Student: The target is methylated-DNA--protein-cysteine methyltransferase from Bacillaceae.

Target sequence: MKPLMLTSYNSPIGDIMIGGQDEKVFFIKFGSRDEWVEKWMSKHKIDKTVHDPSAFQQAKDELQAYFNDELSQFSFQTELLGTDFQKRVWQELINIPYGETWTYKDIAEAIKQPKAIRAVGGAINKNPISIAIPCHRVIGSDGTLTGYASGLNNKRFLLHHETKSKDWLHLTS

Starting minibinder: SEEERLRRRLKRLARRILRENPDGRPPSPEAQDVAAAAAVFLYRYYGGRFMEKIQAFAAMDADEVLREALEILDSQ

Backbone model:
């Protein structure tokens, strides 16, 4: 049985855990997630982990560049594990441009299931690859920040980080 | 400089928000937004020096973040 490779990246909003196999990232999660990882491994029938500080170096380098305002698109390899519906939602999230936001309704319409807004919200909440699958870019139709698996403070940070001078100009008005 | 202008504006906003909530009621939506902007500003301009403090903001409410951010900003 191949082990799940685990590594971490120290970001401005805390430690980020990265897990995967064969140079493909399966998940990026905020914080130490031992219980979540154990349940995830059981679900996917993986029974060993290896902690390797050198694993997924491209993903770490790209996260560092992202937080240093030097990268707007990720290119490291991923493998999405989930239902067909979840994968359709997650793949559509990738289409939201850096620095922009879409609504939950926009996602439901983009996957051609406009009545499935609540199910879309559920799939977004189960996003396995934080930041690189940009679920933080999805907001309510009234402009409110609703739901983010790692907390609204992290969502607000990521949105402000991606907004270039425009949100900074709001602060300077 | 842009850093100086943003720093002064951020300090002014943070002080006003804190002054308008002297009793420690739950932070307003504006406080939450300005706290996140403060965290981004501090990381972008002072990140190497204050990384641990900035990381701790994720666990704080917005008013506490603004108080900590003001301490850093006032020391610059």
């Amino acid at each position: 049985m191949k082990p799940l490779m685990l590594t971490s990246y120290n970001s401005p909003i805390g430690d980020i855990m990265i897990g995967g196999q064969d140079e493909k990232v399966f998940f990026i999660k905020f914080g130490s997630r031992d219980e979540w990882v154990e349940k995830w491994m059981s679900k996917h029938k993986i029974d060993k982990t290896v902690h390797d500080p050198s694993a997924f170096q491209q993903a770490k380098d790209e996260l560092q560049a992202y937080f240093n305002d030097e990268l707007s698109q990720f290119s490291f390899q991923t493998e999405l594990l989930g239902t067909d519906f979840q994968k359709r939602v997650w793949q559509e999230l990738i289409n939201i441009p850096y620095g922009e936001t879409w609504t939950y309704k926009d996602i439901a319409e983009a996957i051609k299931q406009p009545k499935a807004i609540r199910a879309v919200g559920g799939a977004i909440n189960k996003n396995p690859i934080s930041i690189a699958i940009p679920c933080h870019r999805v907001i309510g139709s009234d402009g409110t920040l609703t739901g983010y698996a790692s907390g609204l403070n992290n969502k607000r940070f990521l949105l402000h980080h991606e907004t270039k001078s425009k949100d900074w100009l709001h602060l300077t008005s | 400089s842009e850093e100086e202008r943003l720093r002064r504006r951020l300090k002014r906003l943070a002080r006003r928000i804190l002054r308008e909530n002297p009793d420690g009621r739950p932070p307003s939506p504006e406080a939450q937004d300005v706290a996140a902007a403060a965290a981004v500003f501090l990381y972008r301009y002072y990140g190497g020096r204050f990384m641990e403090k900035i990381q701790a903001f994720a666990a704080m409410d917005a008013d506490e973040v603004l108080r900590e951010a003001l301490e850093i900003l006032d020391s610059q």

All structures and binding effects here are computed, and would take experiments to confirm.

What does the first step, p.Ala58Gln, do?

Tutor: Ala58, on the binder's second helix, hydrogen-bonds through its backbone to target Asn153. With glutamine, predicted affinity increases, and the change enters the parent sequence. The bond stays, and the longer side chain reaches target Ile13, which probably explains the gain.

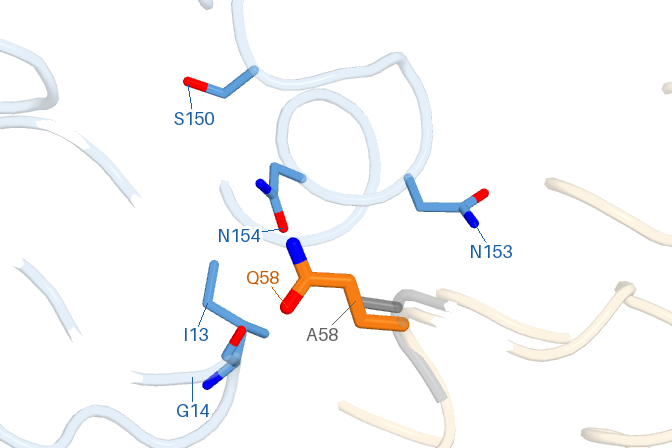
Close-up of p.Ala58Gln, with the old side chain gray, the new one orange, and target residues including Ile13 and Asn153 blue. The close-ups each come from a single predicted structure, whose polar contacts are dashed; a bond that most other predictions lack is treated as absent in the text.

Student: What about p.Ala36Leu with p.Gln58Met?

Tutor: Binder Ala36 lies against target Arg156 and His160, while Gln58 meets target Ile13 and Asn153. This pair is predicted to bind worse and is dropped. Both new side chains reach target Leu152 and Phe157, but binder Asp33 loses its backbone hydrogen bond to target His160. The added hydrophobic contact may come at the expense of polar fit.

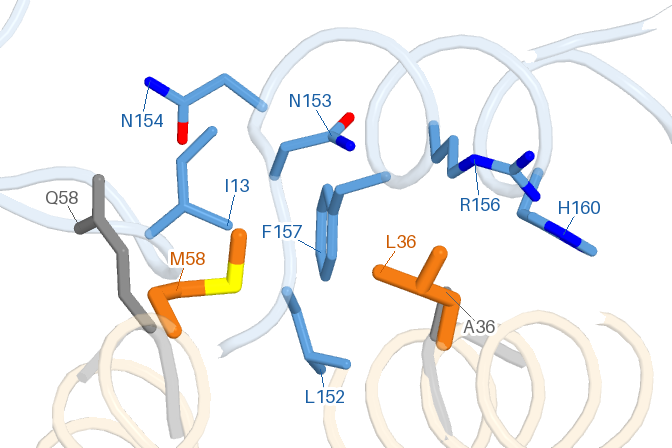
Changes p.Ala36Leu and p.Gln58Met with target Ile13, Leu152, Arg156 and Phe157.

Student: And p.Tyr45Asp with p.Gln55Glu?

Tutor: Binder Tyr45 has no lasting target contact, whereas Gln55 hydrogen-bonds to the target's Asn10 and Ser11 backbone and touches Pro12. Predicted affinity is far lower, so the parent sequence stays. No reliable binding arrangement emerges. Glutamate lacks glutamine's hydrogen-bond donor, which could matter, though either new charge might contribute.

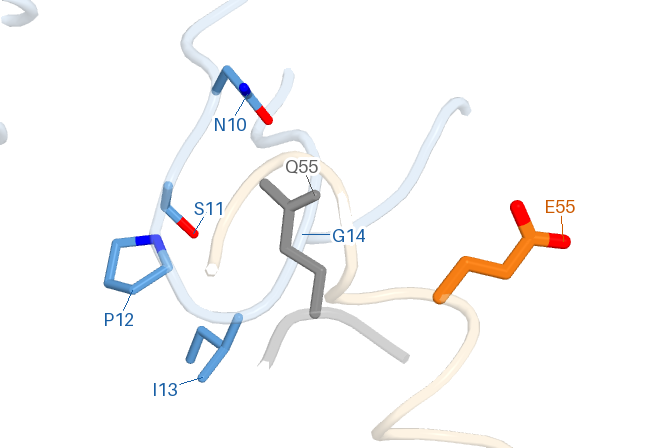
Change p.Gln55Glu, overlaid on the parent's pose, near target Asn10, Ser11 and Pro12.

Student: How do p.Phe41Leu and p.Gln58Trp fare?

Tutor: Binder Phe41 rests on target Trp168, and Gln58 meets target Ile13 and Asn153. The modelled interaction gets weaker, and neither is kept. Leucine still touches Trp168, while the new tryptophan contacts target Ile13, Leu152 and Phe157 and bonds to Asn154 instead of Asn153. The binder shifts, perhaps to accommodate the large ring.

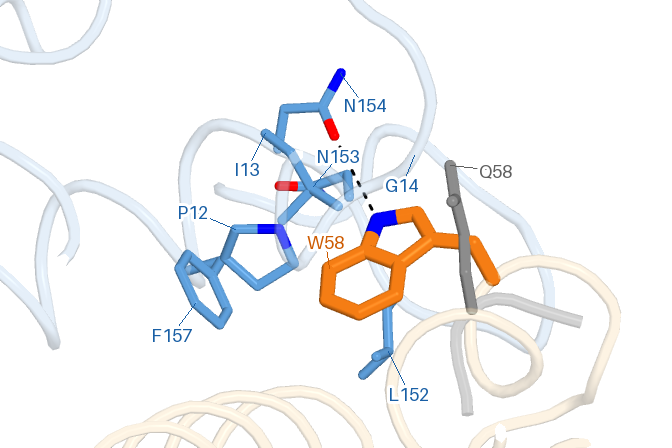
Change p.Gln58Trp with target Ile13, Leu152, Asn154 and Phe157.

Student: What happens with p.Val40Met and p.Gln55Trp?

Tutor: Binder Val40 nestles among target Phe157, His160, His161 and Trp168, and Gln55 bonds to target Asn10 and Ser11. The step is predicted to destabilize the complex greatly and is discarded. There is no trustworthy structure to inspect, but crowding at 40 and lost hydrogen bonds at 55 are both plausible.

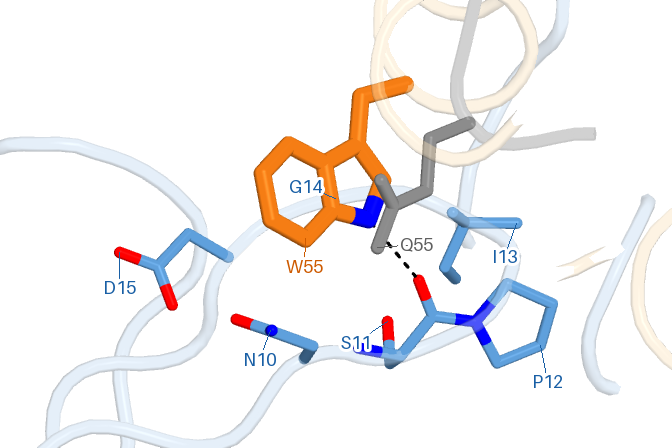
Change p.Gln55Trp beside target Asn10, Ser11 and Pro12.

Student: What of p.Glu30Gln, p.Gln32Tyr and p.Tyr43Leu together?

Tutor: Binder Glu30 grazes target Leu171, Gln32 hydrogen-bonds to target Arg156, and Tyr43 lies against target Pro12 and Phe67 while bonding to Asn68. Predicted affinity decreases, leaving the parent sequence in place. Gln30 makes no stable contact, Tyr32 touches Arg156 without the bond, and Leu43 retains only Pro12. Those lost bonds and the missing aromatic contact likely contribute.

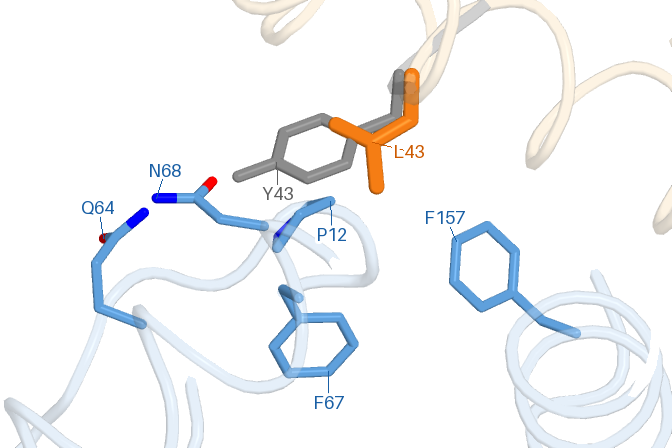
Change p.Tyr43Leu with target Pro12, Phe67 and Asn68.

Student: And p.Val40Tyr alone?

Tutor: The valine sits among the rings of target Phe157, His160, His161 and Trp168. The variant is predicted to bind far worse, so valine stays. The binder cannot be placed with confidence, suggesting that this pocket has no room for tyrosine.

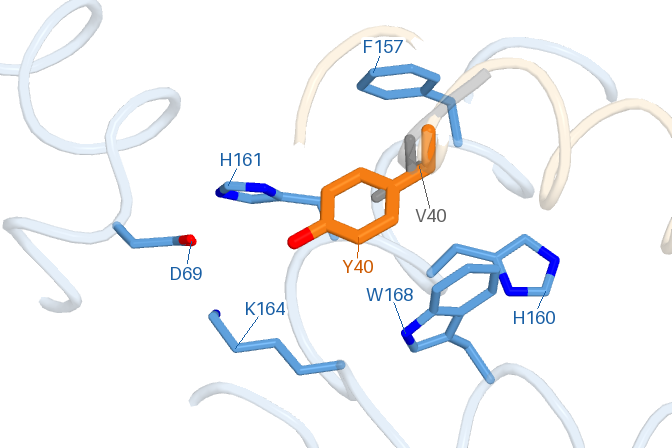
Change p.Val40Tyr among target Phe157, His160, His161 and Trp168.

Student: What does p.Leu13Phe do?

Tutor: Leu13, on the binder's first helix, only brushes target Thr172. Predicted affinity is essentially unchanged, and the change is not adopted. Phenylalanine reaches target Leu171, but binder Asp33 loses that same contact, and Arg44 loses its bond to the backbone of target His161. Gains and losses may cancel.

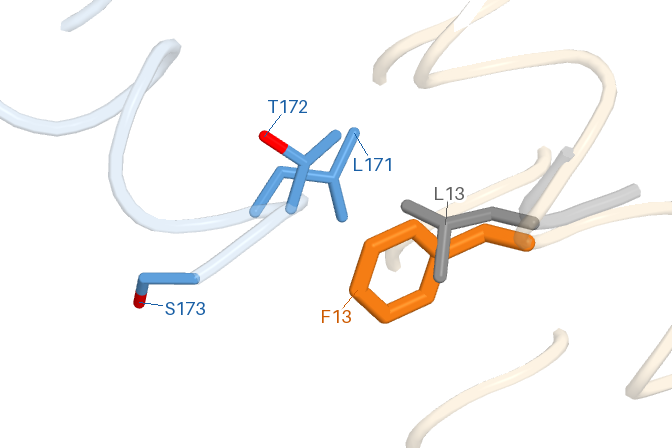
Change p.Leu13Phe near target Leu171 and Thr172.

Student: How about p.Leu6Val, p.Arg9Lys and p.Phe50Tyr?

Tutor: On the first helix, binder Leu6 and Arg9 touch target Leu169; Phe50, on the second, has no regular target partner. The modelled interaction gets stronger, and all three join the parent sequence. Val6 meets target Trp168, Lys9 keeps Leu169, and Tyr50 remains unengaged. Binder Val40 gains target Lys164, though Arg44 loses its bond to target His161. Shorter side chains may seat the first helix better, but no single change can be credited.

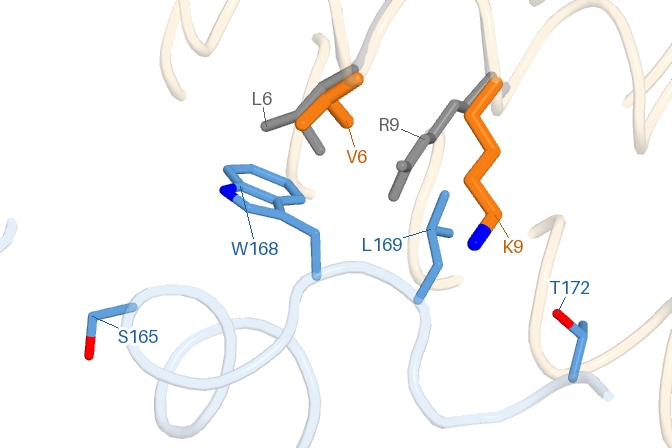
Changes p.Leu6Val and p.Arg9Lys with target Trp168 and Leu169.

Student: What follows from p.Ala37His, p.Ala39Glu and p.Val40Trp?

Tutor: Binder Ala37 touches target His160, Ala39 touches target Phe157, and Val40 fills the neighboring pocket. Predicted affinity decreases sharply, and the set is rejected. No dependable pose results. All three side chains grow where the helix lies close to the target, so crowding is a reasonable guess.

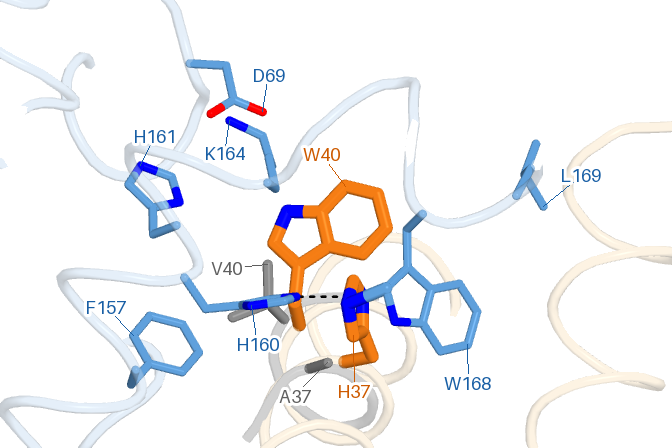
Changes p.Ala37His and p.Val40Trp with target Phe157, His160 and Trp168.

Student: And p.Ala35Arg with p.Ala37Val?

Tutor: Binder Ala35 has no persistent contact, and Ala37 rests on target His160. This step is predicted to stabilize the complex and becomes the parent sequence. Arg35 hydrogen-bonds to target Asn153, and Val37 spans target His160 and Trp168. Binder Asp33 now bonds to His160 through its side chain instead of its backbone, while Gln32 loses its bond to target Arg156. Arginine's polar reach, valine's modest extra bulk, or both may help.

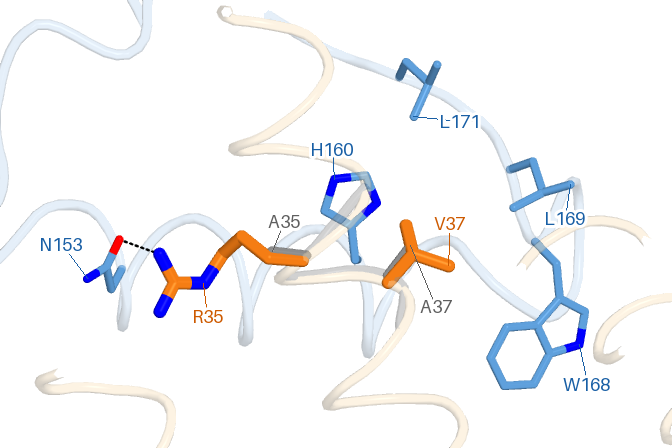
Changes p.Ala35Arg and p.Ala37Val with target Asn153, His160 and Trp168.

Student: What about p.Val6Met, p.Arg35His and p.Gln58Asn?

Tutor: Binder Val6 touches target Trp168, Arg35 bonds to target Asn153, and Gln58 now bonds to target Asn153 and Asn154 while touching Ile13. Predicted affinity is much lower, so none carries forward. The binder shifts, with Met6 against target Asp167, Trp168 and Leu171. His35 disengages, and Asn58 bonds to Asn154 and the Ile13 backbone. Both shorter residues let go of Asn153, a likely cost.

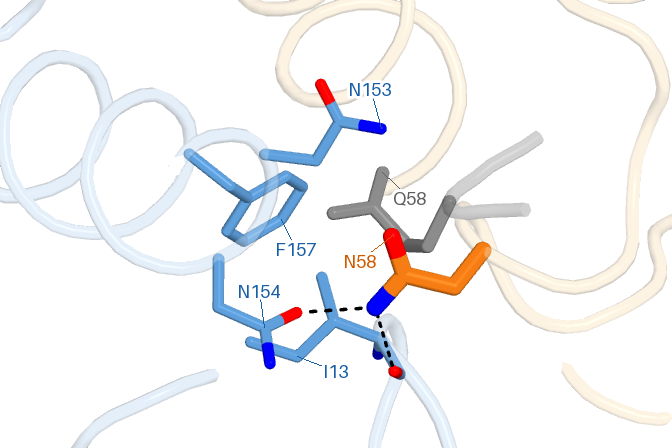
Change p.Gln58Asn with target Ile13, Asn153 and Asn154.

Student: How do p.Tyr45Arg, p.Ile54Thr and p.Gln55Met turn out?

Tutor: Binder Tyr45 lacks a steady partner, Ile54 skims target Pro12, and Gln55 bonds to target Asn10 and Ser11. The modelled interaction gets far weaker, and the parent sequence stands. The new contacts are too uncertain to describe. Methionine cannot reproduce glutamine's hydrogen bonds, although the other changes may matter too.

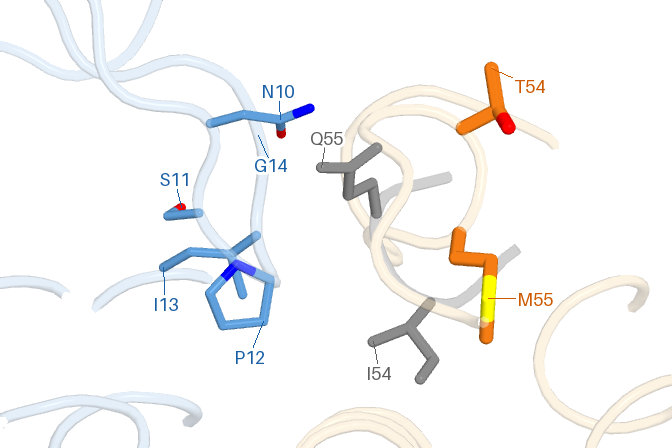
Changes p.Ile54Thr and p.Gln55Met near target Asn10, Ser11 and Pro12.

Student: What happens with p.Pro29Ile, p.Arg35Met and p.Arg44His?

Tutor: Binder Pro29 makes no consistent contact, Arg35 bonds to target Asn153, and Arg44 forms a salt bridge with target Asp69 while leaning on Trp168. The variant is predicted to bind much worse and is set aside. Its placement is unresolved, but removing both arginines plausibly sacrifices their polar links.

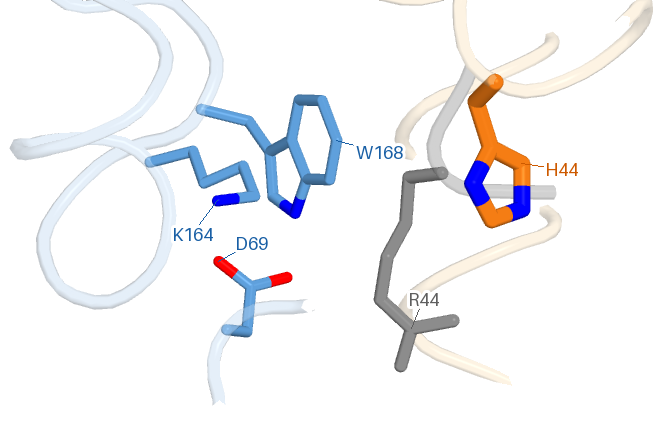
Change p.Arg44His, overlaid on the parent's pose, with target Asp69, Lys164 and Trp168.

Student: And p.Ala39Tyr?

Tutor: Binder Ala39 sits against target Phe157. Predicted affinity decreases steeply, so alanine remains. Tyrosine keeps Phe157, adds target Pro12 and Ile13, and bonds to the Pro12 backbone. However, binder Asp33, Arg35 and Val40 lose target Thr172, Asn153 and Lys164, respectively. The ring may disturb how the rest of the helix sits.

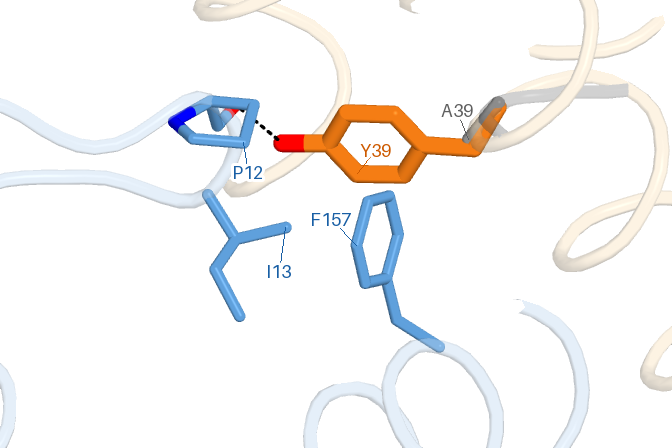
Change p.Ala39Tyr with target Pro12, Ile13 and Phe157.

Student: Which design comes out best overall?

Tutor: The one carrying p.Leu6Val, p.Arg9Lys, p.Ala35Arg, p.Ala37Val, p.Phe50Tyr and p.Ala58Gln. It is predicted to bind far better than the start, with a confidently modelled interface.

Final sequence: SEEERVRRKLKRLARRILRENPDGRPPSPEAQDVRAVAAVFLYRYYGGRYMEKIQAFQAMDADEVLREALEILDSQ

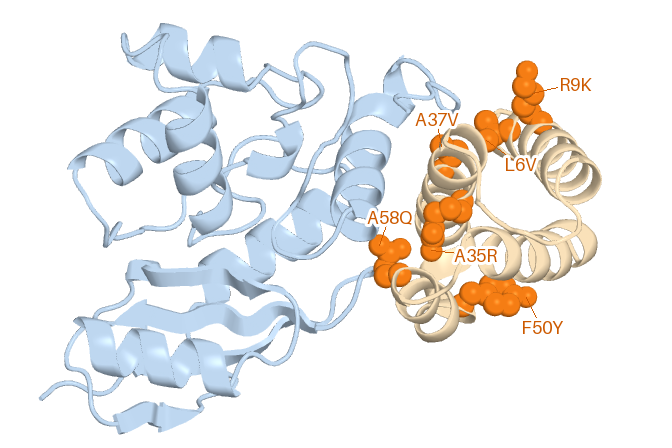
The whole final complex, with the target pale blue, the binder pale orange, and side chains differing from the start as orange spheres.

Student: So what does this target want from a binder?

Tutor: The predictions favor a helix with compact side chains at its center: binder Ala36, Val37, Ala39 and Val40 against the target surface formed by Arg156, Phe157, His160, His161 and Trp168. Binder Val6 and Phe41 add hydrophobic cover for Trp168.

Around that center, they favor longer side chains that make polar links: Arg35 and Gln58 for target Asn153, Gln55 for target Asn10 and Ser11, Tyr43 for target Asn68, and Arg44 for target Asp69.

The clearest thing to avoid is a bulky ring at binder position 39 or 40, where tyrosine alone greatly lowers predicted affinity. Replacing the polar anchors also looks unfavorable, though that evidence comes from combined changes. Extra contacts count for little if they unsettle the existing fit.